We start with a nanobody of 117 residues that has no settled way of sitting on its target: the modelling cannot place it with confidence. That target is a formamidopyrimidine-DNA glycosylase H2TH domain protein from Actinomycetes, and our sequence may cover just one domain of it.

Here is the target: MVAHLGPDLLGDDWNPHIAAGNLAANSQRPLGETLLDQKVMAGIGNVYCNELCFLSGHLPTTPVGMLADPLRLVMRAREMLWFNRSRLSRCTTGDTRPGRQLWVYGRAGQPCRRCGTLIEYDSTGRRVTYWCPSCQR

And here is the starting nanobody: QVQLQESGGGLVQAGGSLRLSCKASGISVSDSFMTWYRQAPGKERELVALIFSDDGTFTVDSVKGRFTISRDNVQNTVYLEMNNLKPEDTAVYYCNAILFYLPPDYWGQGTQVTVSS

Predicted structure:
């Protein structure tokens, strides 16, 4: 039996070392593209991808080889999805109040919650991308 | 202010057991992703074990079956039970906490474990 998907973030086969190895395997690959790839690890959609890029301090276009600690990123991703598994509205900021729940996604033109720099976005690709140009590189 | 305080280290003979404790303040261990790392002399810090907020655990292969991570939410404390200790387990052991929504993670100051042959 050949498994084509990476470890499921919420599944019984979760293994952070395998997921981190998959994440880092192609050092030139953009971070956002790699996080969305279900063969790396299963369960990350575009909202979480953008939020995880923000929390990592990197742009979605930054090559994954620039990650100082892929293991921590995958562990953070698992905990984020677990926190949200039964929630109707996704919360990545720890603040569940309406309008306060996301760092960057859907927040173009609004101040970054960390530094006040306006959130930028790009809707020209296959999936919309949001980022803080001061917090992410 | 978040603080993590490790304790329970010491000198033990090979084959012995120790239980490390990590007492947290300023955060709840039940809401945190808690991890034990260790650093042996001349080596980089390495993951040993972790516990998710749902009590799911993972241990690295080199200690699998010998080390068990757990937590006590009432005492706000995480434990590492170490059995059948070997000289290669000699290291400073660090407790680490990650809140998925905060960029900095929190580290304790470490506790020394020395396993004599």
């Amino acid at each position: 039996m050949v498994a084509h998907l990476g470890p499921d973030l919420l599944g019984d086969d979760w293994n952070p070392h395998i997921a981190a190895g998959n994440l880092a395997a192609n050092s030139q690959r953009p971070l956002g593209e790699t996080l969305l790839d279900q063969k790396v690890m299963a369960g990350i959609g575009n909202v979480y991808c953008n939020e995880l890029c923000f929390l990592s301090g990197h742009l979605p276009t930054t090559p994954v080889g620039m990650l100082a600690d892929p293991l921590r990123l995958v562990m953070r991703a698992r905990e984020m999805l677990w926190f949200n598994r039964s929630r109707l509205s996704r919360c990545t900021t720890g603040d569940t109040r309406p309008g306060r729940q996301l760092w960057v996604y859907g927040r173009a033109g609004q101040p970054c919650r960390r530094c006040g720099t306006l959130i930028e976005y790009d809707s020209t690709g296959r999936r919309v991308t949001y980022w803080c140009p001061s917090c992410q590189r | 202010q978040v603080q993590l305080q490790e304790s329970g280290g010491g000198l033990v003979q090979a084959g012995g057991s120790l239980r490390l404790s990590c007492k947290a303040s300023g955060i709840s261990v039940s809401d945190s992703f808690m991890t034990w790392y260790r650093q042996a002399p001349g080596k980089e810090r390495e993951l040993v074990a972790l516990i998710f907020s749902d009590d799911g655990t993972f241990t690295v292969d080199s200690v699998k079956g010998r080390f068990t991570i757990s937590r006590d939410n009432v005492q706000n404390t995480v434990y590492l039970e170490m059995n059948n200790l070997k000289p290669e387990d000699t290291a400073v052991y660090y407790c680490n906490a990650i809140l998925f929504y905060l960029p900095p993670d929190y580290w304790g100051q470490g506790t020394q474990v020395t396993v004599s042959s």

Residues are numbered sequentially along each chain, with no antibody numbering scheme. Every structure, and every rise or fall in binding, is computed rather than measured. Each variant is built on the best design so far, the baseline, and compared with it.

We begin in the nanobody's CDR3 with Phe100→Leu, which comes out behind in the prediction. An aromatic ring gives way to a smaller, branched side chain, but neither design has a reliable pose, so contacts cannot tell us why. We keep Phe100.

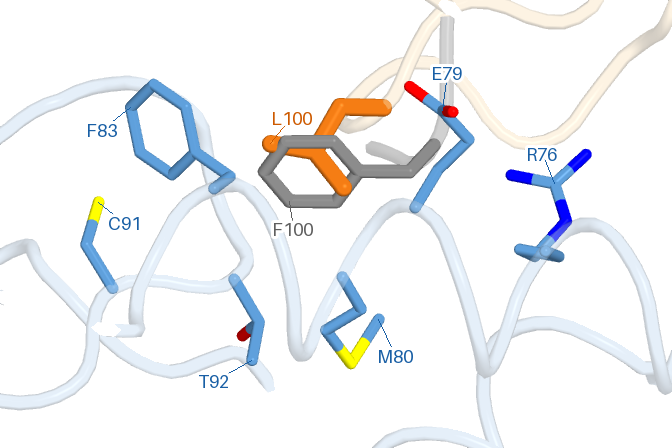
Phe100→Leu near target Arg76, Glu79, Met80 and Phe83, with the old side chain gray, the new one orange and the target's residues blue. The close-ups each come from a single predicted structure, whose polar contacts are dashed; only those that persist from model to model count as bonds in the text.

Over in CDR2, Asp54→Ile makes the modelled interaction weaker. This trades a negative charge for a hydrophobic group. Again the nanobody's placement is uncertain before and after, leaving the result unexplained, and the baseline stands.

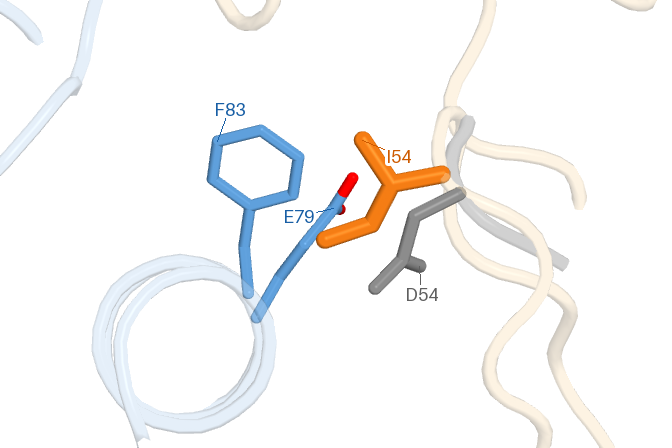
Asp54→Ile near target Glu79 and Phe83, with the old binder laid onto the new pose.

Now take Phe33→Leu, in CDR1. Computed binding goes up sharply. With phenylalanine there was no dependable pose; with leucine there is, and the new side chain rests against the target's Met75 and Glu79, both in a helix. Leucine suits methionine and the carbon stretch of a glutamate, and the rigid ring may simply have been too bulky here. This variant becomes the baseline.

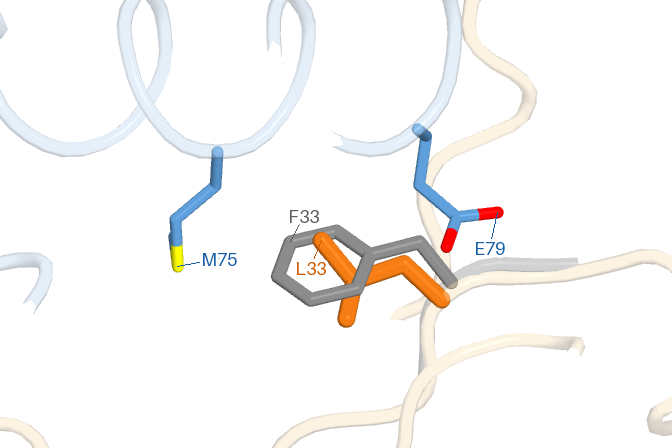
Phe33→Leu with target Met75 and Glu79.

Phe52→Val, in CDR2, is expected to reduce affinity. The nanobody's phenylalanine lies against the target's Trp14, Arg78 and Glu79, whereas valine reaches only Glu79. The nanobody's Ile98 picks up a contact with target Arg76, but that does not make up the difference. A broad ring seems useful for spanning this patch, so Phe52 stays.

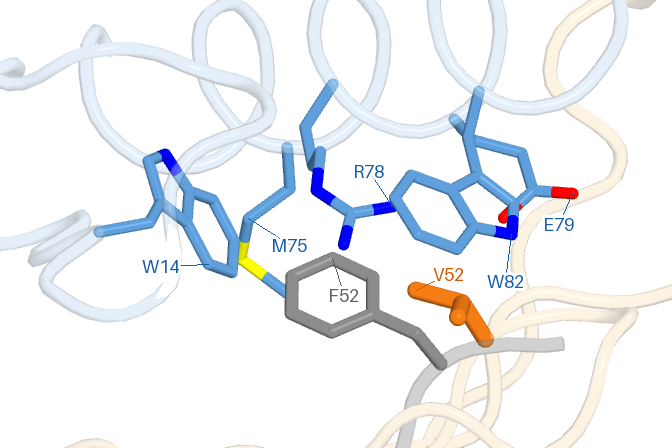
Phe52→Val with target Trp14, Arg78 and Glu79.

What about Tyr101→Leu, in CDR3? It comes out far behind in the prediction. The tyrosine sits against Thr93 and Gly94 in a target loop, and with leucine the whole pose becomes uncertain. A flat ring can lie closely over the backbone that a glycine leaves exposed, which a branched side chain may do poorly. We retain the tyrosine.

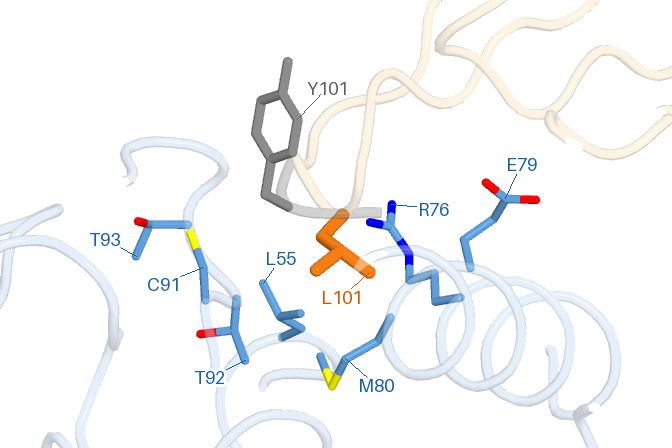
Tyr101→Leu with target residues including Met80, Cys91, Thr92 and Thr93.

Returning to CDR1 with Leu33→Asn, we see the modelled interaction get much weaker. Asparagine is close to leucine in size but polar, and in place of the packing on target Met75 and Glu79 we have no trustworthy pose. So being smaller than phenylalanine is not enough; the spot appears to need a nonpolar side chain too. Leu33 remains.

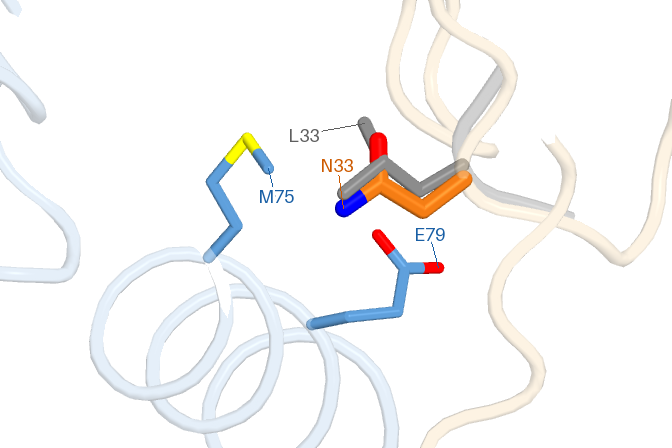
Leu33→Asn with target Met75 and Glu79.

With Asp105→Gln, in CDR3, computed binding goes down steeply. The aspartate lies against the target's Arg72 and forms a salt bridge with it, while the glutamine variant cannot be placed reliably. Glutamine can make hydrogen bonds, but it is longer and neutral, and losing the charge pair is the likely cost. The baseline is unchanged.

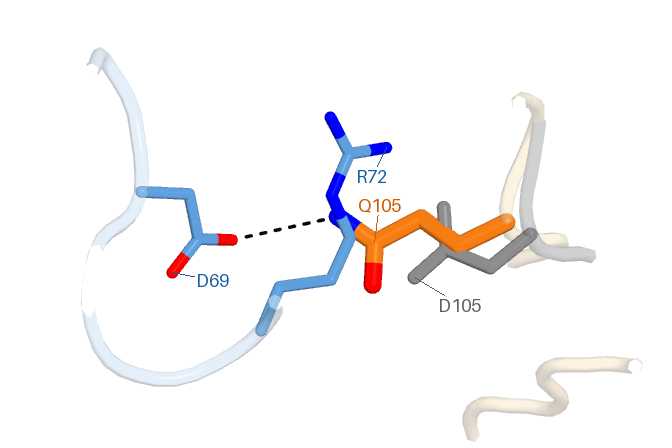
Asp105→Gln with target Asp69 and Arg72.

Ser53→Lys, in CDR2, is expected to reduce affinity greatly. The serine hydrogen-bonds to the target's Glu79 through both its backbone and its side chain, and with lysine there is no clear pose. You might expect a positive charge to suit a glutamate, but a long, flexible side chain probably cannot reproduce the close geometry of a small hydroxyl. We keep the serine.

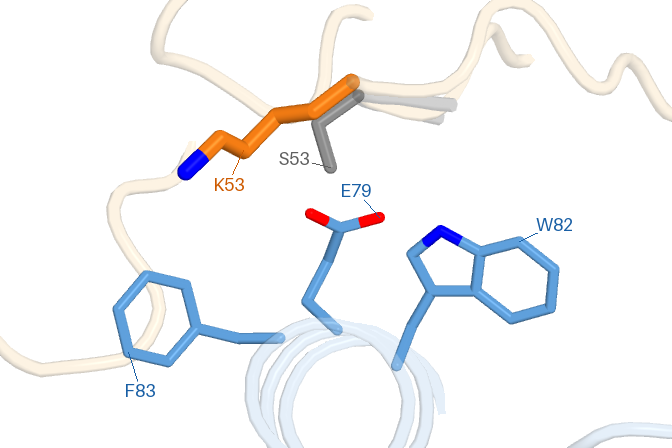
Ser53→Lys with target Glu79, Trp82 and Phe83.

Next is Ile98→Leu, in CDR3, and the modelled interaction gets stronger. Isoleucine contacts the target's Arg72; leucine contacts both Arg72 and Arg76. The two side chains are isomers, so this is a matter of shape. Branching one carbon farther from the backbone seems to let leucine nestle against the hydrocarbon stems of both arginines. We carry Leu98 forward, together with Leu33.

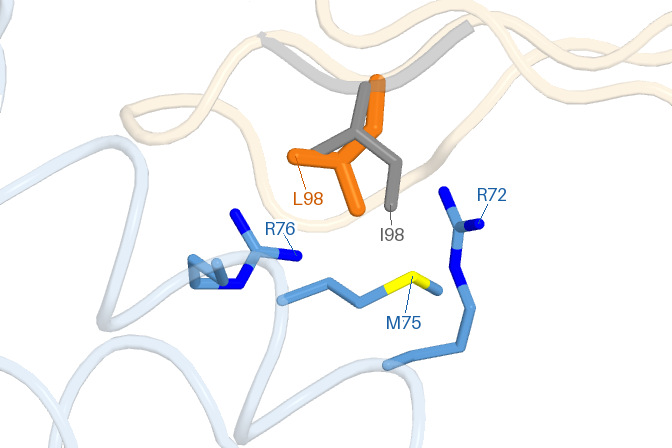
Ile98→Leu with target Arg72, Met75 and Arg76.

Phe100→Leu comes up again on this baseline, and it finishes far behind in the prediction. This time we can see what the phenylalanine does. It packs against the target's Glu79, Met80, Phe83 and Thr92, while its backbone hydrogen-bonds to Arg76. With leucine, confidence in the pose is gone. The ring apparently fills a space between helix and loop that leucine cannot, so Phe100 stays.

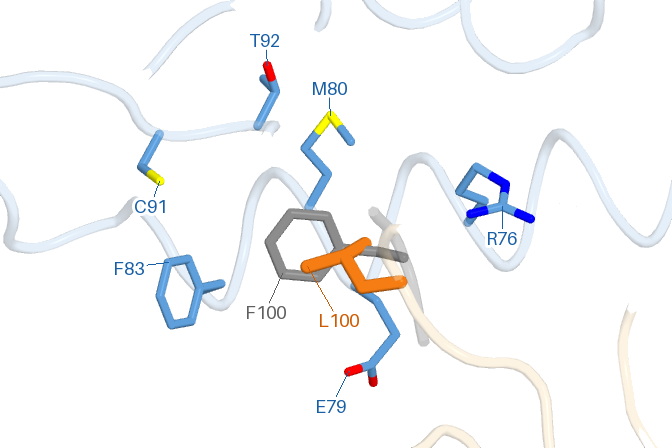
Phe100→Leu with target Arg76, Glu79, Met80, Phe83 and Thr92.

When we make Leu98→Ala, computed binding goes down. Alanine only grazes the target's Arg72 and Arg76, where leucine made firm contact. Hydrogen bonds disappear elsewhere too, from the nanobody's Tyr37 to target Arg72 and from its Pro103 backbone to target Arg76. Taken with isoleucine, this suggests that position 98 needs reach as well as shape, perhaps to steady those arginines. Leucine is kept.

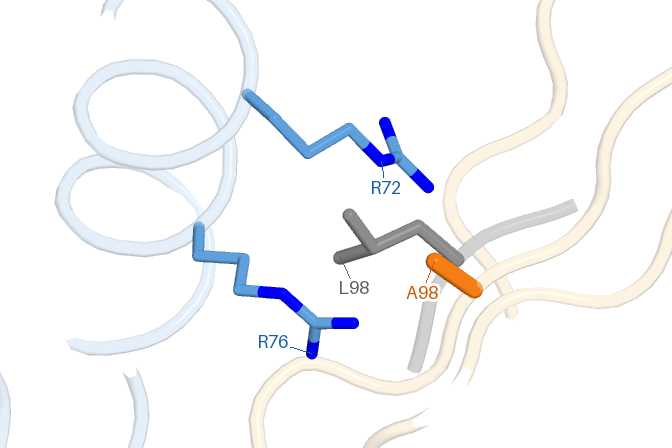
Leu98→Ala with target Arg72 and Arg76.

Farther along CDR3, Pro104→Glu is expected to enhance affinity. The proline has no lasting contact with the target, whereas glutamate forms a salt bridge with its Arg114. The bonding around target Arg72 also shifts: it gains a hydrogen bond from the nanobody's Pro103 backbone and loses those from Tyr37 and Asn96. The new charge pair is a plausible reason for the gain, though removing a proline may also let the loop settle differently. Glu104 joins the baseline.

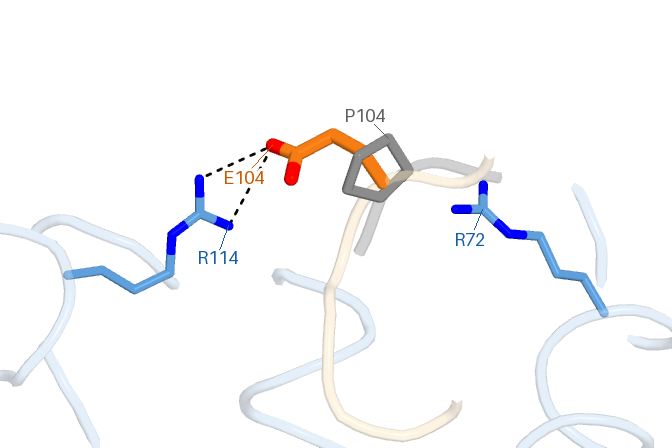
Pro104→Glu with target Arg72 and Arg114.

Leu102→Ile, in the same loop, comes out about level in the prediction. Either residue hydrogen-bonds to the target's Arg76 through its backbone. Since that bond does not involve the side chain, it makes sense that swapping isomers matters little here. We stay with Leu102.

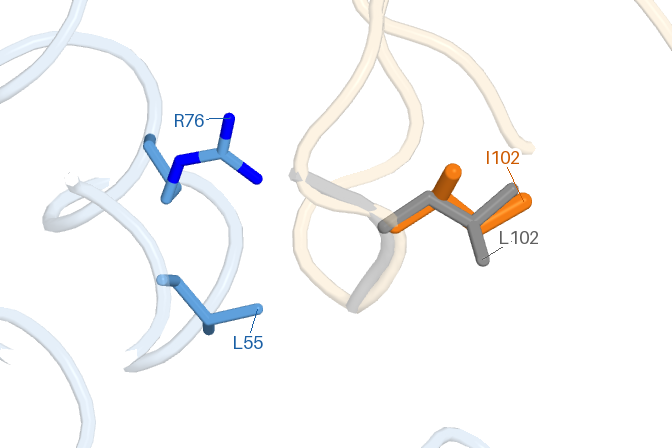
Leu102→Ile with target Leu55 and Arg76.

Back in CDR1, Leu33→Gln leaves the modelled interaction much weaker. Glutamine still packs on the target's Met75 and Glu79, and even adds a hydrogen bond to the Met75 backbone. Elsewhere, the nanobody's Leu47 gains contact with target Met75, while its Leu98 loses contact with target Arg72. Those contacts alone hardly explain so large a drop. As with asparagine, burying a polar amide may cost more than it returns, and Leu33 stays.

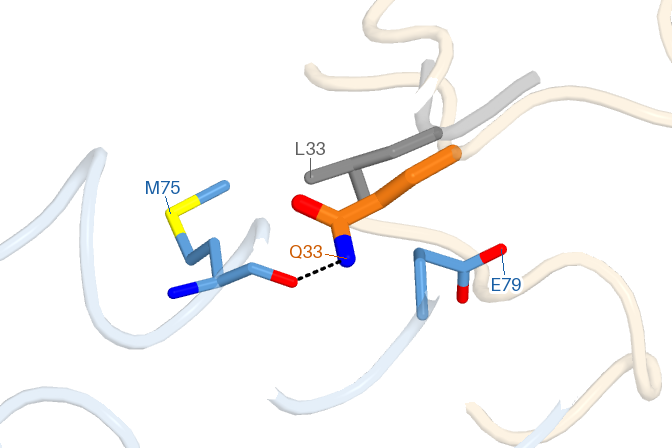
Leu33→Gln with target Met75 and Glu79.

For Ser53→Ile, in CDR2, computed binding goes down. Isoleucine keeps the backbone hydrogen bond to the target's Glu79 and packs against Glu79, Trp82 and Phe83, but it has no hydroxyl for the side-chain bond. The extra packing does not seem to repay that loss. Both lysine and isoleucine thus point toward a small hydrogen-bond donor here, and we keep Ser53.

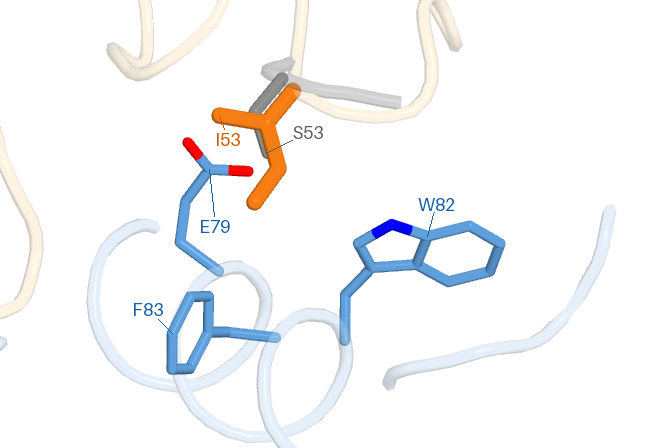
Ser53→Ile with target Glu79, Trp82 and Phe83.

Ser32→Ala, in CDR1, is expected to leave affinity essentially unchanged. Both side chains merely brush the target's Glu79, so this serine's hydroxyl appears to contribute little. The replacement is not taken up.

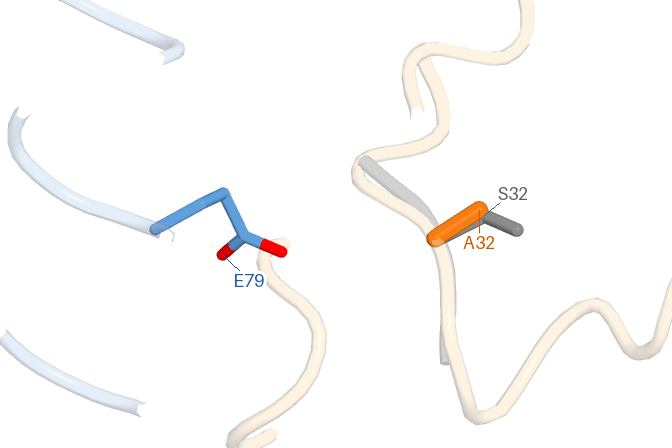
Ser32→Ala with target Glu79.

With Asp55→Gly, in CDR2, computed binding stays about where it was. Neither residue makes a persistent contact with the target. The hydrogen bond from the nanobody's Pro103 backbone to target Arg72 drops out, without evident cost. Asp55 remains in place.

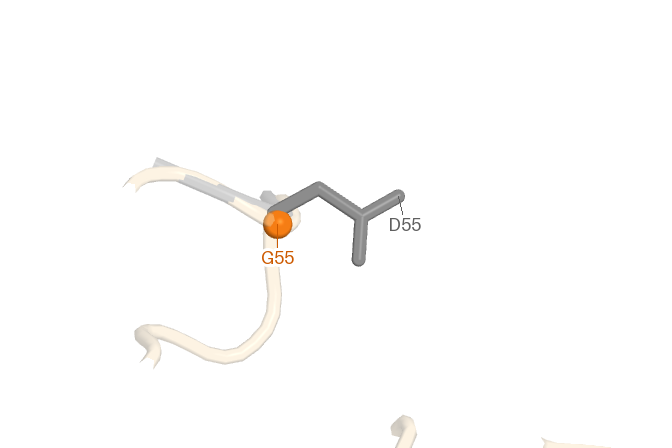
Asp55→Gly, with no target residue close enough to be drawn.

The best design overall, then, carries Phe33→Leu + Ile98→Leu + Pro104→Glu. It comes out far ahead of the start in the prediction, and its interface is modelled with confidence.

Here is its sequence: QVQLQESGGGLVQAGGSLRLSCKASGISVSDSLMTWYRQAPGKERELVALIFSDDGTFTVDSVKGRFTISRDNVQNTVYLEMNNLKPEDTAVYYCNALLFYLPEDYWGQGTQVTVSS

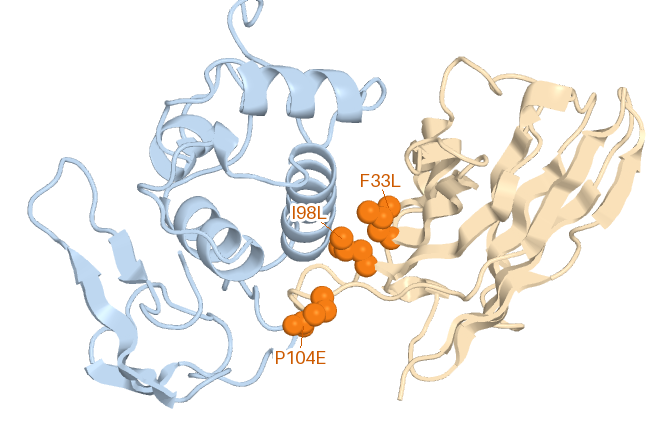
The whole final complex, with the target pale blue, the nanobody pale orange and the side chains that differ from the start as orange spheres.

So what does this target want from a binder? The predictions favor gripping the helical stretch from its Leu71 to Phe83, along with the neighboring loops. Against the target's Met75 and Glu79, they favor a medium-sized aliphatic side chain, leucine, at nanobody position 33. Position 53 does best with a small hydroxyl for target Glu79, and position 98 with a leucine that reaches both target Arg72 and Arg76.

They also favor aromatic rings on the nanobody: Phe52 against target Trp14 and Arg78, Phe100 against target Met80, Phe83 and Thr92, and Tyr101 over target Thr93 and Gly94. Acidic side chains meet the target's arginines, with Asp105 paired to Arg72, Glu104 to Arg114 and, in the final model, Asp54 to Arg78. The CDR3 backbone holds target Arg76 through hydrogen bonds. The nanobody's Leu47, Leu50 and Phe58 add packing, though no variant tests them.

What the predictions disfavor is replacing those rings with smaller aliphatic groups, putting a ring or an amide at nanobody position 33, enlarging Ser53, trimming Leu98 or neutralizing Asp105. Positions 32, 55 and 102 tolerate the replacements tried, but offer no computed gain from them.